# Reading a minibinder's interface with ribosomal protein uL22

The target is large ribosomal subunit protein uL22 from Eubacteriales.

Target sequence: MEVYNSKHTKSRKPALLTKAQKKELGIGKDQGKAVLRYARISPRKVKIVMDLIKNKPIDEAYAILRYTPKAASEILFKLLKSAEANATNNNGLNRDNLYVADGFANPGPTLKRVMPRAQGRAYRIRKRTSHITIVVKEKN

Starting minibinder: SEVERLLERLRELAIMSGDPEDYQIWLRLYIYYEYGKDKSPKYVRYLKMITRAFVEELEKELAQ

Modelled complex:
């Protein structure tokens, strides 16, 4: 067996599937997936709302998001719309059967800002970010 | 009503947390409840569910 790198210094994952390989295997065609990175909302707030909509039909999920305060819901509403469009437009799934099959938020970088003030004292503020994923699938 | 009790609890927790974002969440839910025109059972059920979820999360955080 031949090894491309006999020095054992591999720093990347050689098993990644290319775009063409994923298409040939049909990976992801049974769902609509949307990802937003660097969202300006804490993962904790996202998790609260995500847990409310997970496993709900998408129309019910939209209704819940409509009544959720904007600070937590606007990003998820837009992301759910993207996931729905990917399911219907790209993969031919039936909108009437879609539900939120999965959703999660991982921590992104914390943005630190210094707000100037009179007399030379500054306030530090932290802006948490999230990497958010929503997956919709047809239920059966 | 249970929604009013949950909203009062959320206000208390938001003040204790000291996070202005938590207070704004309470305020917006209070406005939806007090000044919202939709009083259907489905609407009230959604509002209750959302409010309870934020109350439970804040109680968990403040209990450490």
């Amino acid at each position: 067996m031949e090894v491309y790198n006999s020095k054992h210094t591999k720093s990347r994952k050689p098993a990644l599937l290319t775009k063409a390989q994923k298409k040939e295997l049909g990976i992801g065609k049974d769902q609509g997936k949307a990802v937003l990175r660097y969202a300006r909302i804490s993962p904790r707030k996202v998790k609260i709302v995500m847990d409310l909509i997970k496993n709900k039909p998408i129309d019910e999920a939209y209704a819940i998001l409509r009544y959720t305060p904007k600070a937590a819901s606007e990003i998820l509403f837009k992301l759910l719309k993207s996931a729905e469009a990917n399911a219907t437009n790209n993969n031919g799934l039936n909108r009437d059967n879609l539900y939120v099959a999965d959703g999660f938020a991982n921590p992104g970088p914390t943005l630190k800002r210094v707000m100037p003030r009179a007399q030379g004292r500054a306030y530090r503020i932290r802006k948490r970010t999230s990497h958010i994923t929503i997956v919709v699938k047809e239920k059966n | 009503s249970e929604v009013e009790r949950l909203l009062e609890r959320l206000r208390e927790l938001a003040i204790m947390s000291g996070d202005p974002e938590d207070y704004q969440i309470w305020l917006r839910l209070y406005i939806y409840y007090e000044y919202g025109k939709d009083k259907s059972p489905k609407y009230v059920r959604y509002l209750k569910m959302i409010t309870r979820a934020f109350v439970e999360e804040l109680e968990k955080e403040l209990a450490q």

Every structure and binding outcome here comes from computation, and none from experiment.

## The binder's second and third helices

Round 1 makes Y46R in the binder's third helix, where the tyrosine rests against target E60, A63 and I64. Y46R versus the starting design, our first reference: weaker predicted binding. The variant has no reliable placement on the target. Arginine could in principle pair with target E60, but it probably covers the nonpolar A63 and I64 less well than a ring does.

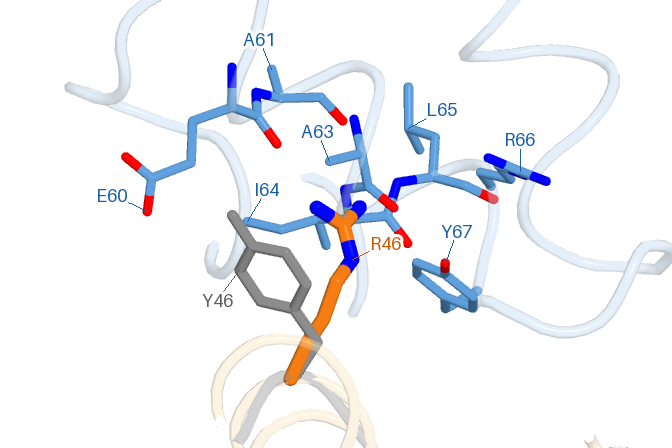
Y46R overlaid on the earlier pose, with the old side chain gray, the new one orange and target residues, including E60, A63 and I64, blue. In every panel, a dashed line is a polar contact in that particular model; the discussion ignores those that don't recur across predictions.

Round 2 tries D22F+E57S. Binder D22 forms a salt bridge with target K45, while binder E57 lies against target R44 and I48. If you make this pair of mutations, predicted binding goes down. No convincing complex emerges. Removing acids beside positively charged target residues is a plausible cause, though either mutation could be responsible.

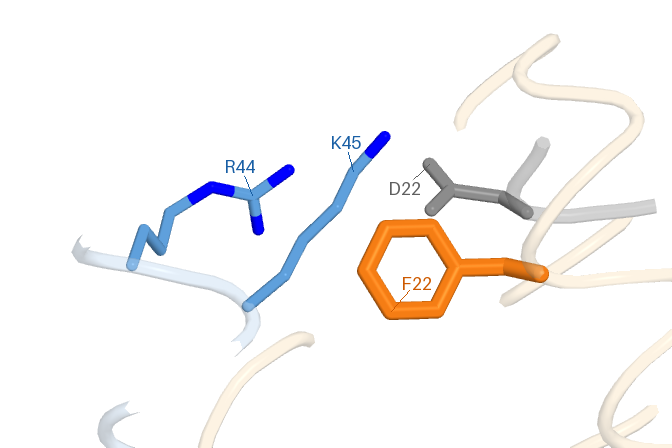
D22F with target R44 and K45.

Round 3 is Y46W+M49W, changing the binder tyrosine over target E60, A63 and I64 and the methionine touching target L52 and I64. This variant, assessed against the target: a loss in predicted affinity. Its position is uncertain, and two tryptophans may be too bulky to share the surface around target I64.

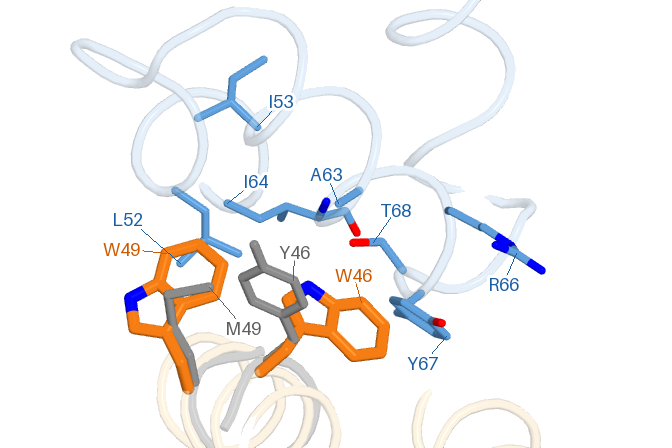
Y46W+M49W overlaid on the earlier pose, near target L52, A63, I64 and Y67.

Round 4 makes R28E+E57D. Binder R28, in the second helix, leans on target P69, and binder E57 meets target R44 and I48. Where these mutations are made, modelled affinity climbs, and the variant becomes the reference.

Binder E28 keeps the proline contact and adds a hydrogen bond to the backbone of target K70. The shorter D57 still touches target R44 and I48, and now forms a salt bridge with the arginine. Either new interaction could explain the gain.

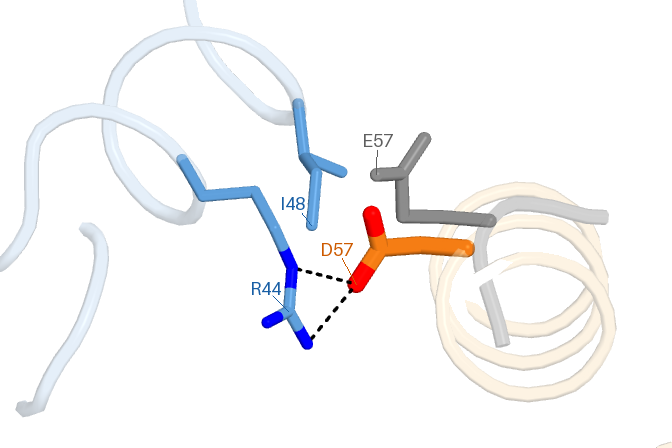
E57D with target R44 and I48.

## Around target L52, Y67 and P69

Round 5 introduces A53E at a binder alanine that sits against target L52. Against the reference, A53E loses heavily on predicted affinity. The binder can no longer be placed with confidence, probably because a long, charged side chain is a poor substitute for a methyl group facing leucine.

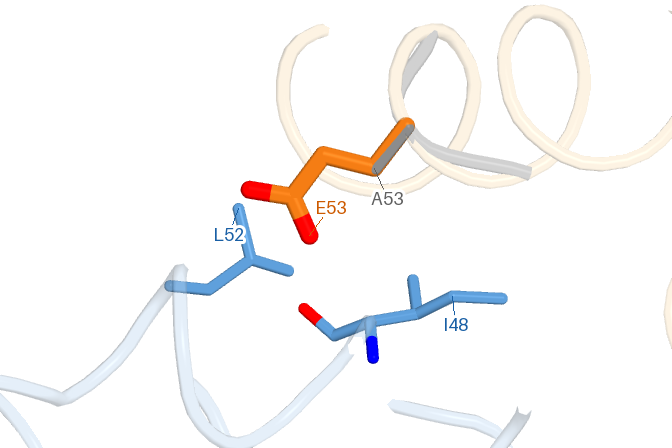
A53E overlaid on the earlier pose, beside target I48 and L52.

Round 6 combines I25W+I50G. Binder I25 touches target K45 and P69, and binder I50 touches target I64, Y67 and T68. Per the model, binding moves sharply downward from the reference. There is no dependable structure to inspect. Tryptophan may crowd its site, while glycine removes a nonpolar side chain and tends to loosen a helix.

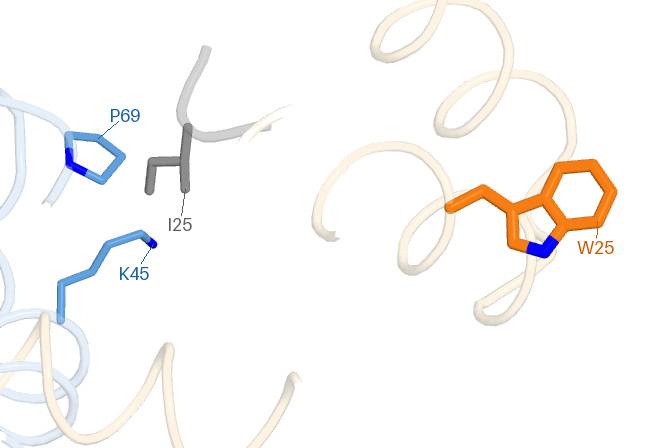
I25W overlaid on the earlier pose, beside target K45 and P69.

Round 7 makes Y43V, replacing a third-helix tyrosine that contacts target Y67. Y43V versus the reference: much stronger predicted binding, so it is carried forward alongside R28E+E57D.

Valine still touches target Y67, and binder I50 picks up a contact with target L52. The smaller side chain may let the helix settle more snugly against this nonpolar surface. A mutation can thus keep its own partner while changing the packing two helical turns away.

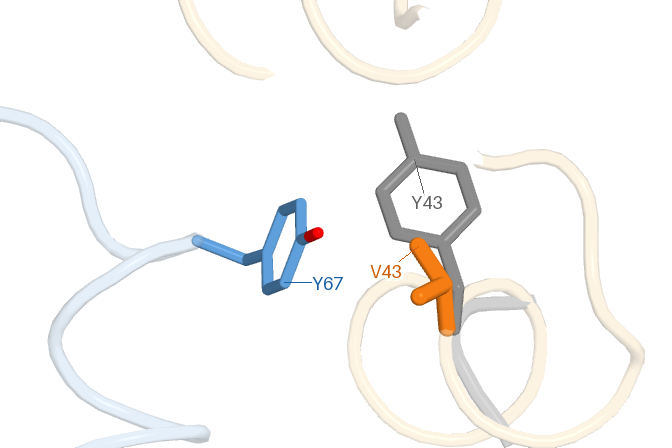
Y43V with target Y67.

Round 8 tests E28R, restoring the starting residue where the binder's glutamate touches target P69 and hydrogen-bonds to the K70 backbone. If you make this reversal, computed binding goes down steeply.

Arginine retains the proline contact but loses the hydrogen bond, and a new contact between binder F54 and target T68 does not compensate. This isolates the value of E28 in the current reference. The likely reason is that a carboxylate can accept a hydrogen bond from a backbone NH, which arginine's side chain cannot do.

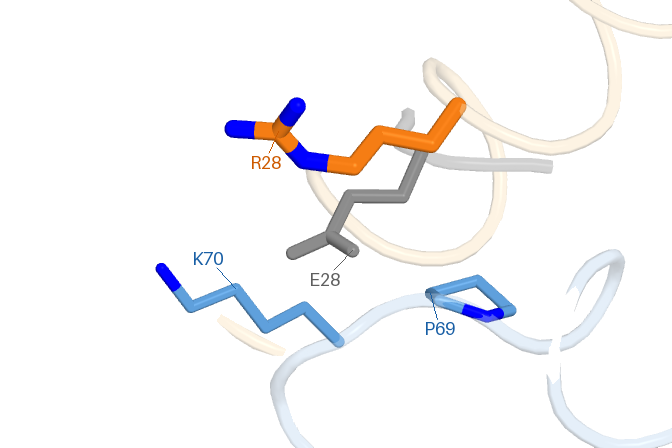
E28R with target P69 and K70.

Round 9 makes M49E where the binder's methionine lies across target L52 and I64. The variant, assessed against the target: a large loss in predicted affinity. No trustworthy arrangement is found. Glutamate has roughly methionine's reach, but pressing its charge against nonpolar side chains would probably strip away water without supplying a polar partner.

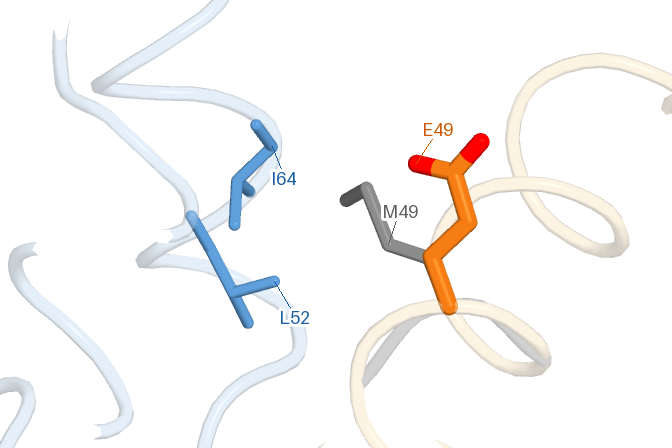
M49E overlaid on the earlier pose, beside target L52 and I64.

Round 10 moves one residue along the binder to I50S. In the reference, this isoleucine contacts target L52, I64 and Y67. Where serine takes its place, expected affinity slips a long way. The binding geometry becomes uncertain, and a small, polar serine presumably cannot fill the space between those target side chains.

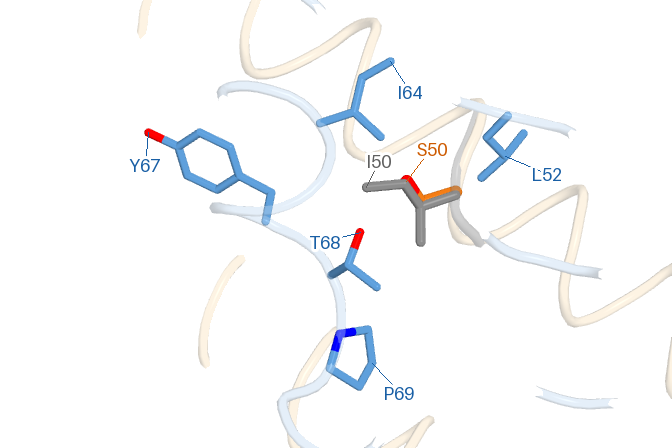
I50S overlaid on the earlier pose, among target L52, I64, Y67, T68 and P69.

## The contact face and its margins

Round 11 tries W26Y at a second-helix position with no consistent target contact. Against the reference, W26Y loses on predicted affinity. Tyrosine makes no lasting contact either, so the contacts do not explain the result. An effect on the binder's own fold is one possibility.

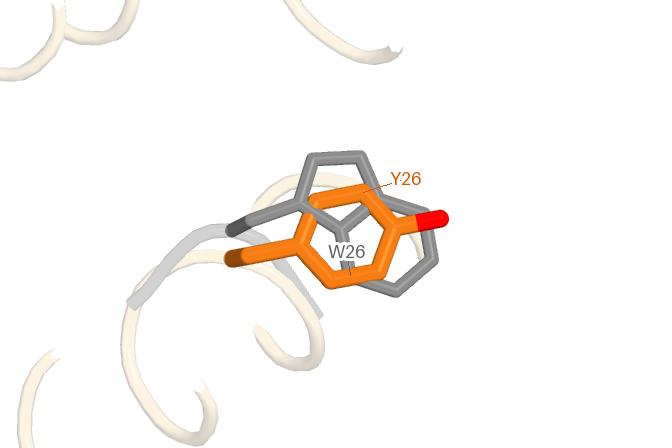
W26Y, with no target residue close enough to be drawn.

Round 12 pairs D22K+Y46V. Binder D22 forms the salt bridge to target K45, and binder Y46 covers the patch around target A63 and I64. Per the model, binding moves far downward. No clear docking position results. Lysine would put like charges together and valine has less reach than tyrosine, so both mutations are suspects.

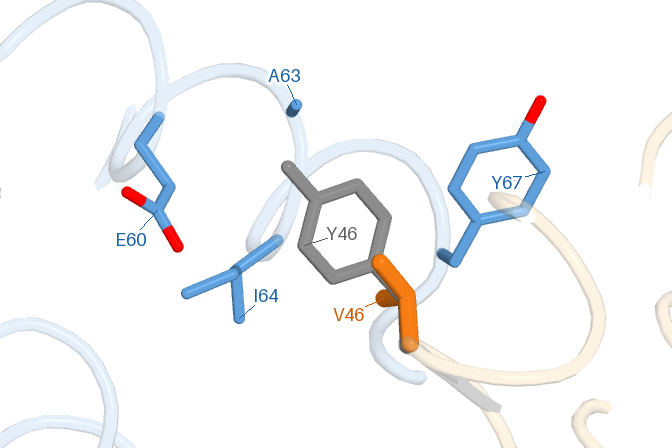
Y46V overlaid on the earlier pose, near target E60, A63, I64 and Y67.

Round 13 is I50E+L58E. Binder I50 nestles among target L52, I64 and Y67, whereas binder L58 only grazes target R44. This pair versus the reference: much weaker predicted binding. The complex is poorly defined. Charge at position 50 is a likely problem, consistent with the serine result, but the share due to L58E is unknown.

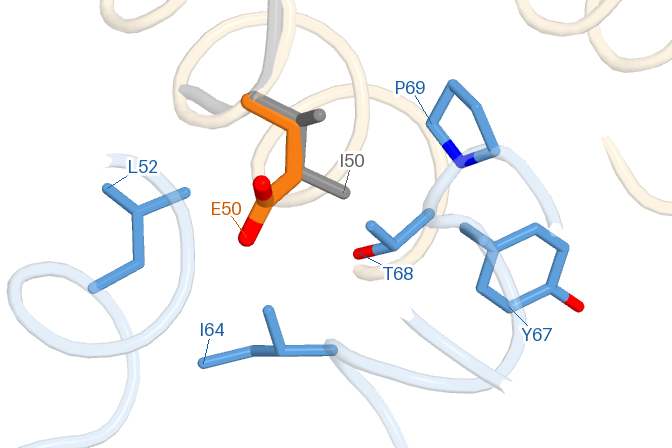
I50E overlaid on the earlier pose, among target L52, I64, Y67, T68 and P69.

Round 14 makes L29W+E61W. Binder L29 rests on target P69, and binder E61 just brushes target R44. If you put tryptophan at both positions, modelled binding goes down sharply. The variant has no reliable fit. Crowding around the target's proline loop could be responsible, although the two mutations cannot be judged separately.

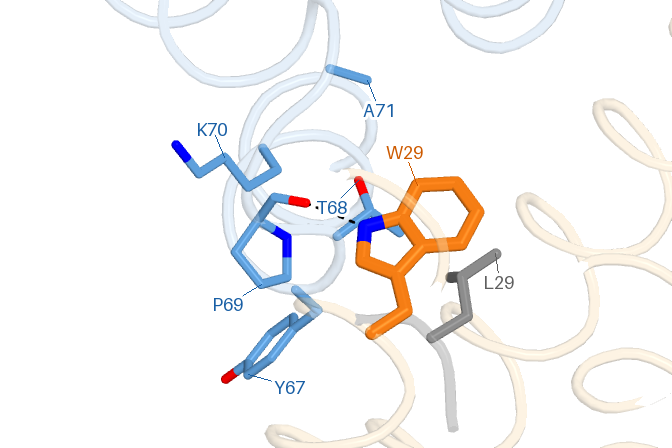
L29W with the target stretch from Y67 through A71.

Round 15 tests L47N+L58R. Binder L47 contacts target Y67, while binder L58 makes only glancing contact with target R44. The variant, assessed against the target: a large loss in computed affinity. Its placement is unresolved. Asparagine may give up useful nonpolar packing, and the new arginine may repel target R44.

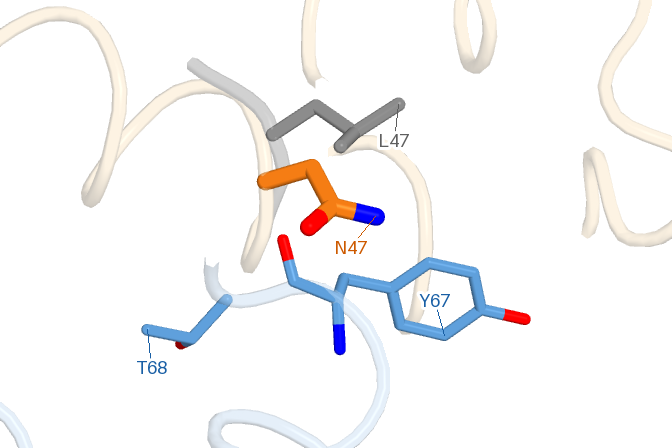
L47N overlaid on the earlier pose, beside target Y67 and T68.

## Toward the ends of the binding helices

Round 16 makes Y32K+G36F in the second helix. Binder Y32 touches target Y67, and binder G36 has no regular partner on the target. Where both mutations are made, predicted affinity climbs, and they join the reference.

Binder K32 keeps the contact with target Y67, and F36 now reaches it too. Elsewhere, binder E21 gains a salt bridge to target K45 and a contact with target A71. Binder Y46 trades target E60 for Y67, while binder L47 lets go of that tyrosine. A phenyl ring and lysine's hydrocarbon stem may enclose target Y67 better, but neither mutation can claim the gain alone.

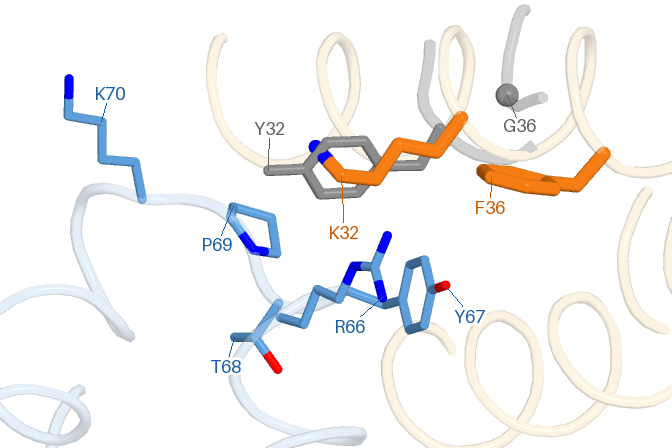
Y32K+G36F with the target stretch from R66 through K70, including Y67.

Round 17 tries E21D+A53G. Binder E21 touches target A71 and forms a salt bridge with target K45, and binder A53 meets target L52. Against the reference, this variant loses on predicted affinity by a wide margin.

The binder shifts position: its D21 pairs with target R128, and its G53 skims target R113. Binder Y46 loses target A63 and Y67, and binder M49 loses target I64. Each mutation removes just one carbon, yet together they appear to undermine the original arrangement, and the new salt bridge does not make up for it.

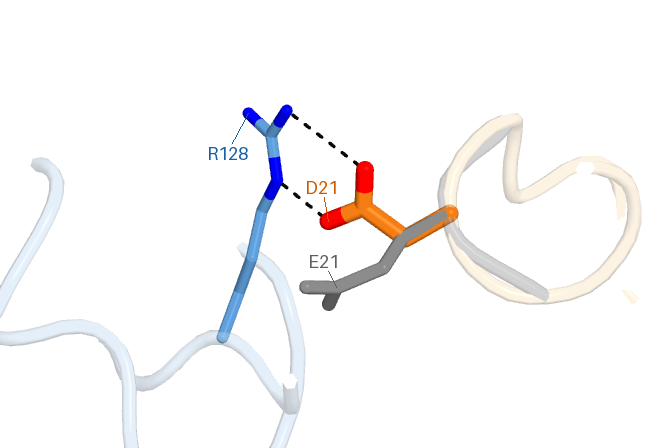
E21D with target R128, showing the old binder overlaid on the new pose.

Round 18 combines Y46W+E61D. Binder Y46 lies against target A63, I64 and Y67, and in this reference binder E61 rests on target R44. Per the model, binding moves steeply downward.

Tryptophan keeps the same target partners, while the shorter D61 has no steady contact. The loss of reach may matter, but so may a less comfortable fit for the larger ring. As in round 3, Y46W comes with another mutation, so its own effect is unknown.

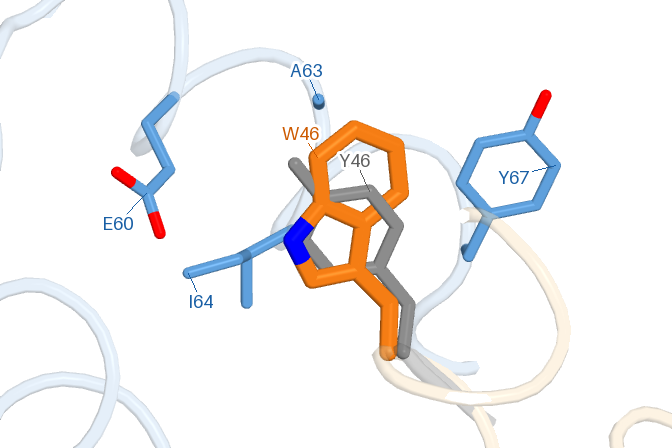
Y46W with target E60, A63, I64 and Y67.

Round 19 makes Y46D+I50H. Binder Y46 covers target A63, I64 and Y67, next to binder I50 on target I64, Y67 and T68. Y46D+I50H versus the reference: far weaker predicted binding. No credible complex is obtained. Both mutations bring more polar groups to a largely nonpolar patch, and aspartate may also be repelled by target E60.

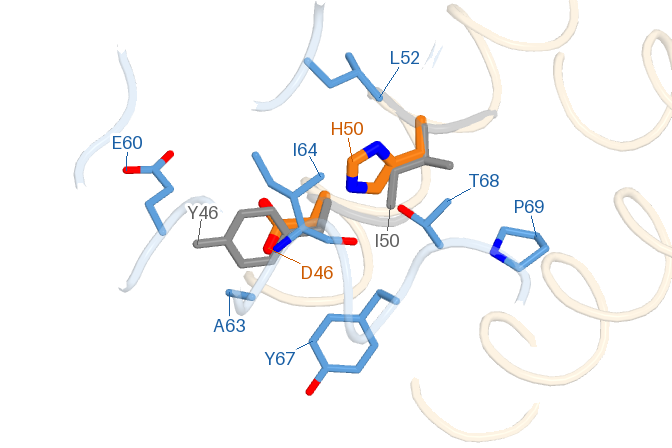
Y46D+I50H overlaid on the earlier pose, near target E60, A63, I64, Y67 and T68.

## The interface as a whole

The best design is the round 16 variant, which carries R28E+Y32K+G36F+Y43V+E57D. Its interface is modelled with confidence, and its predicted binding is far stronger than that of the start.

Final sequence: SEVERLLERLRELAIMSGDPEDYQIWLELYIKYEYFKDKSPKVVRYLKMITRAFVEDLEKELAQ

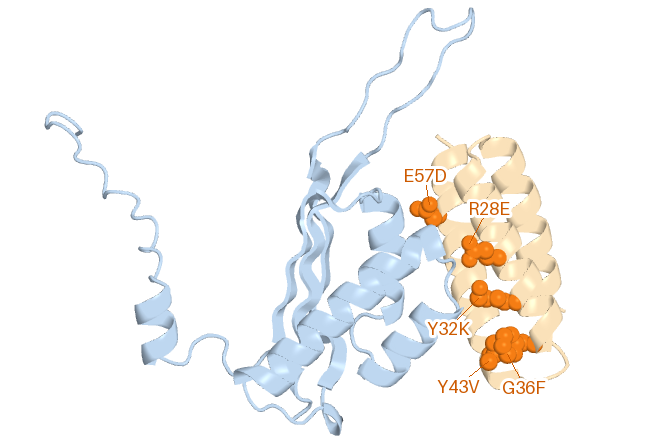
The whole final complex, with the target pale blue, the binder pale orange and the side chains that differ from the start as orange spheres.

The predictions favor a nonpolar center. Binder Y46, M49, I50, A53 and F54 cover the target surface formed by I48, L52, A63, I64, Y67 and T68. Single mutations support tyrosine over arginine at binder position 46, methionine over glutamate at 49, isoleucine over serine at 50 and a small alanine over glutamate at 53.

Around target Y67, they favor a compact valine at binder position 43, with K32 and F36 supported as a pair. At the neighboring loop, binder I25 and L29 supply medium-sized aliphatic contacts to target P69, and glutamate at binder position 28 reaches the target K70 backbone.

Facing the target's positive charges, the preferred design places acids: binder E21 and D22 at target K45, and binder D57 and E61 at target R44. These positions change only in paired mutations, so their individual contributions remain open.

The predictions argue against charged or small polar residues in the center, and against arginine at binder position 28. They also counsel caution with extra bulk, since every variant that adds tryptophan ranks lower, though each carries two mutations. What they favor for this target is a closely fitted nonpolar face, bordered by acidic side chains of suitable reach.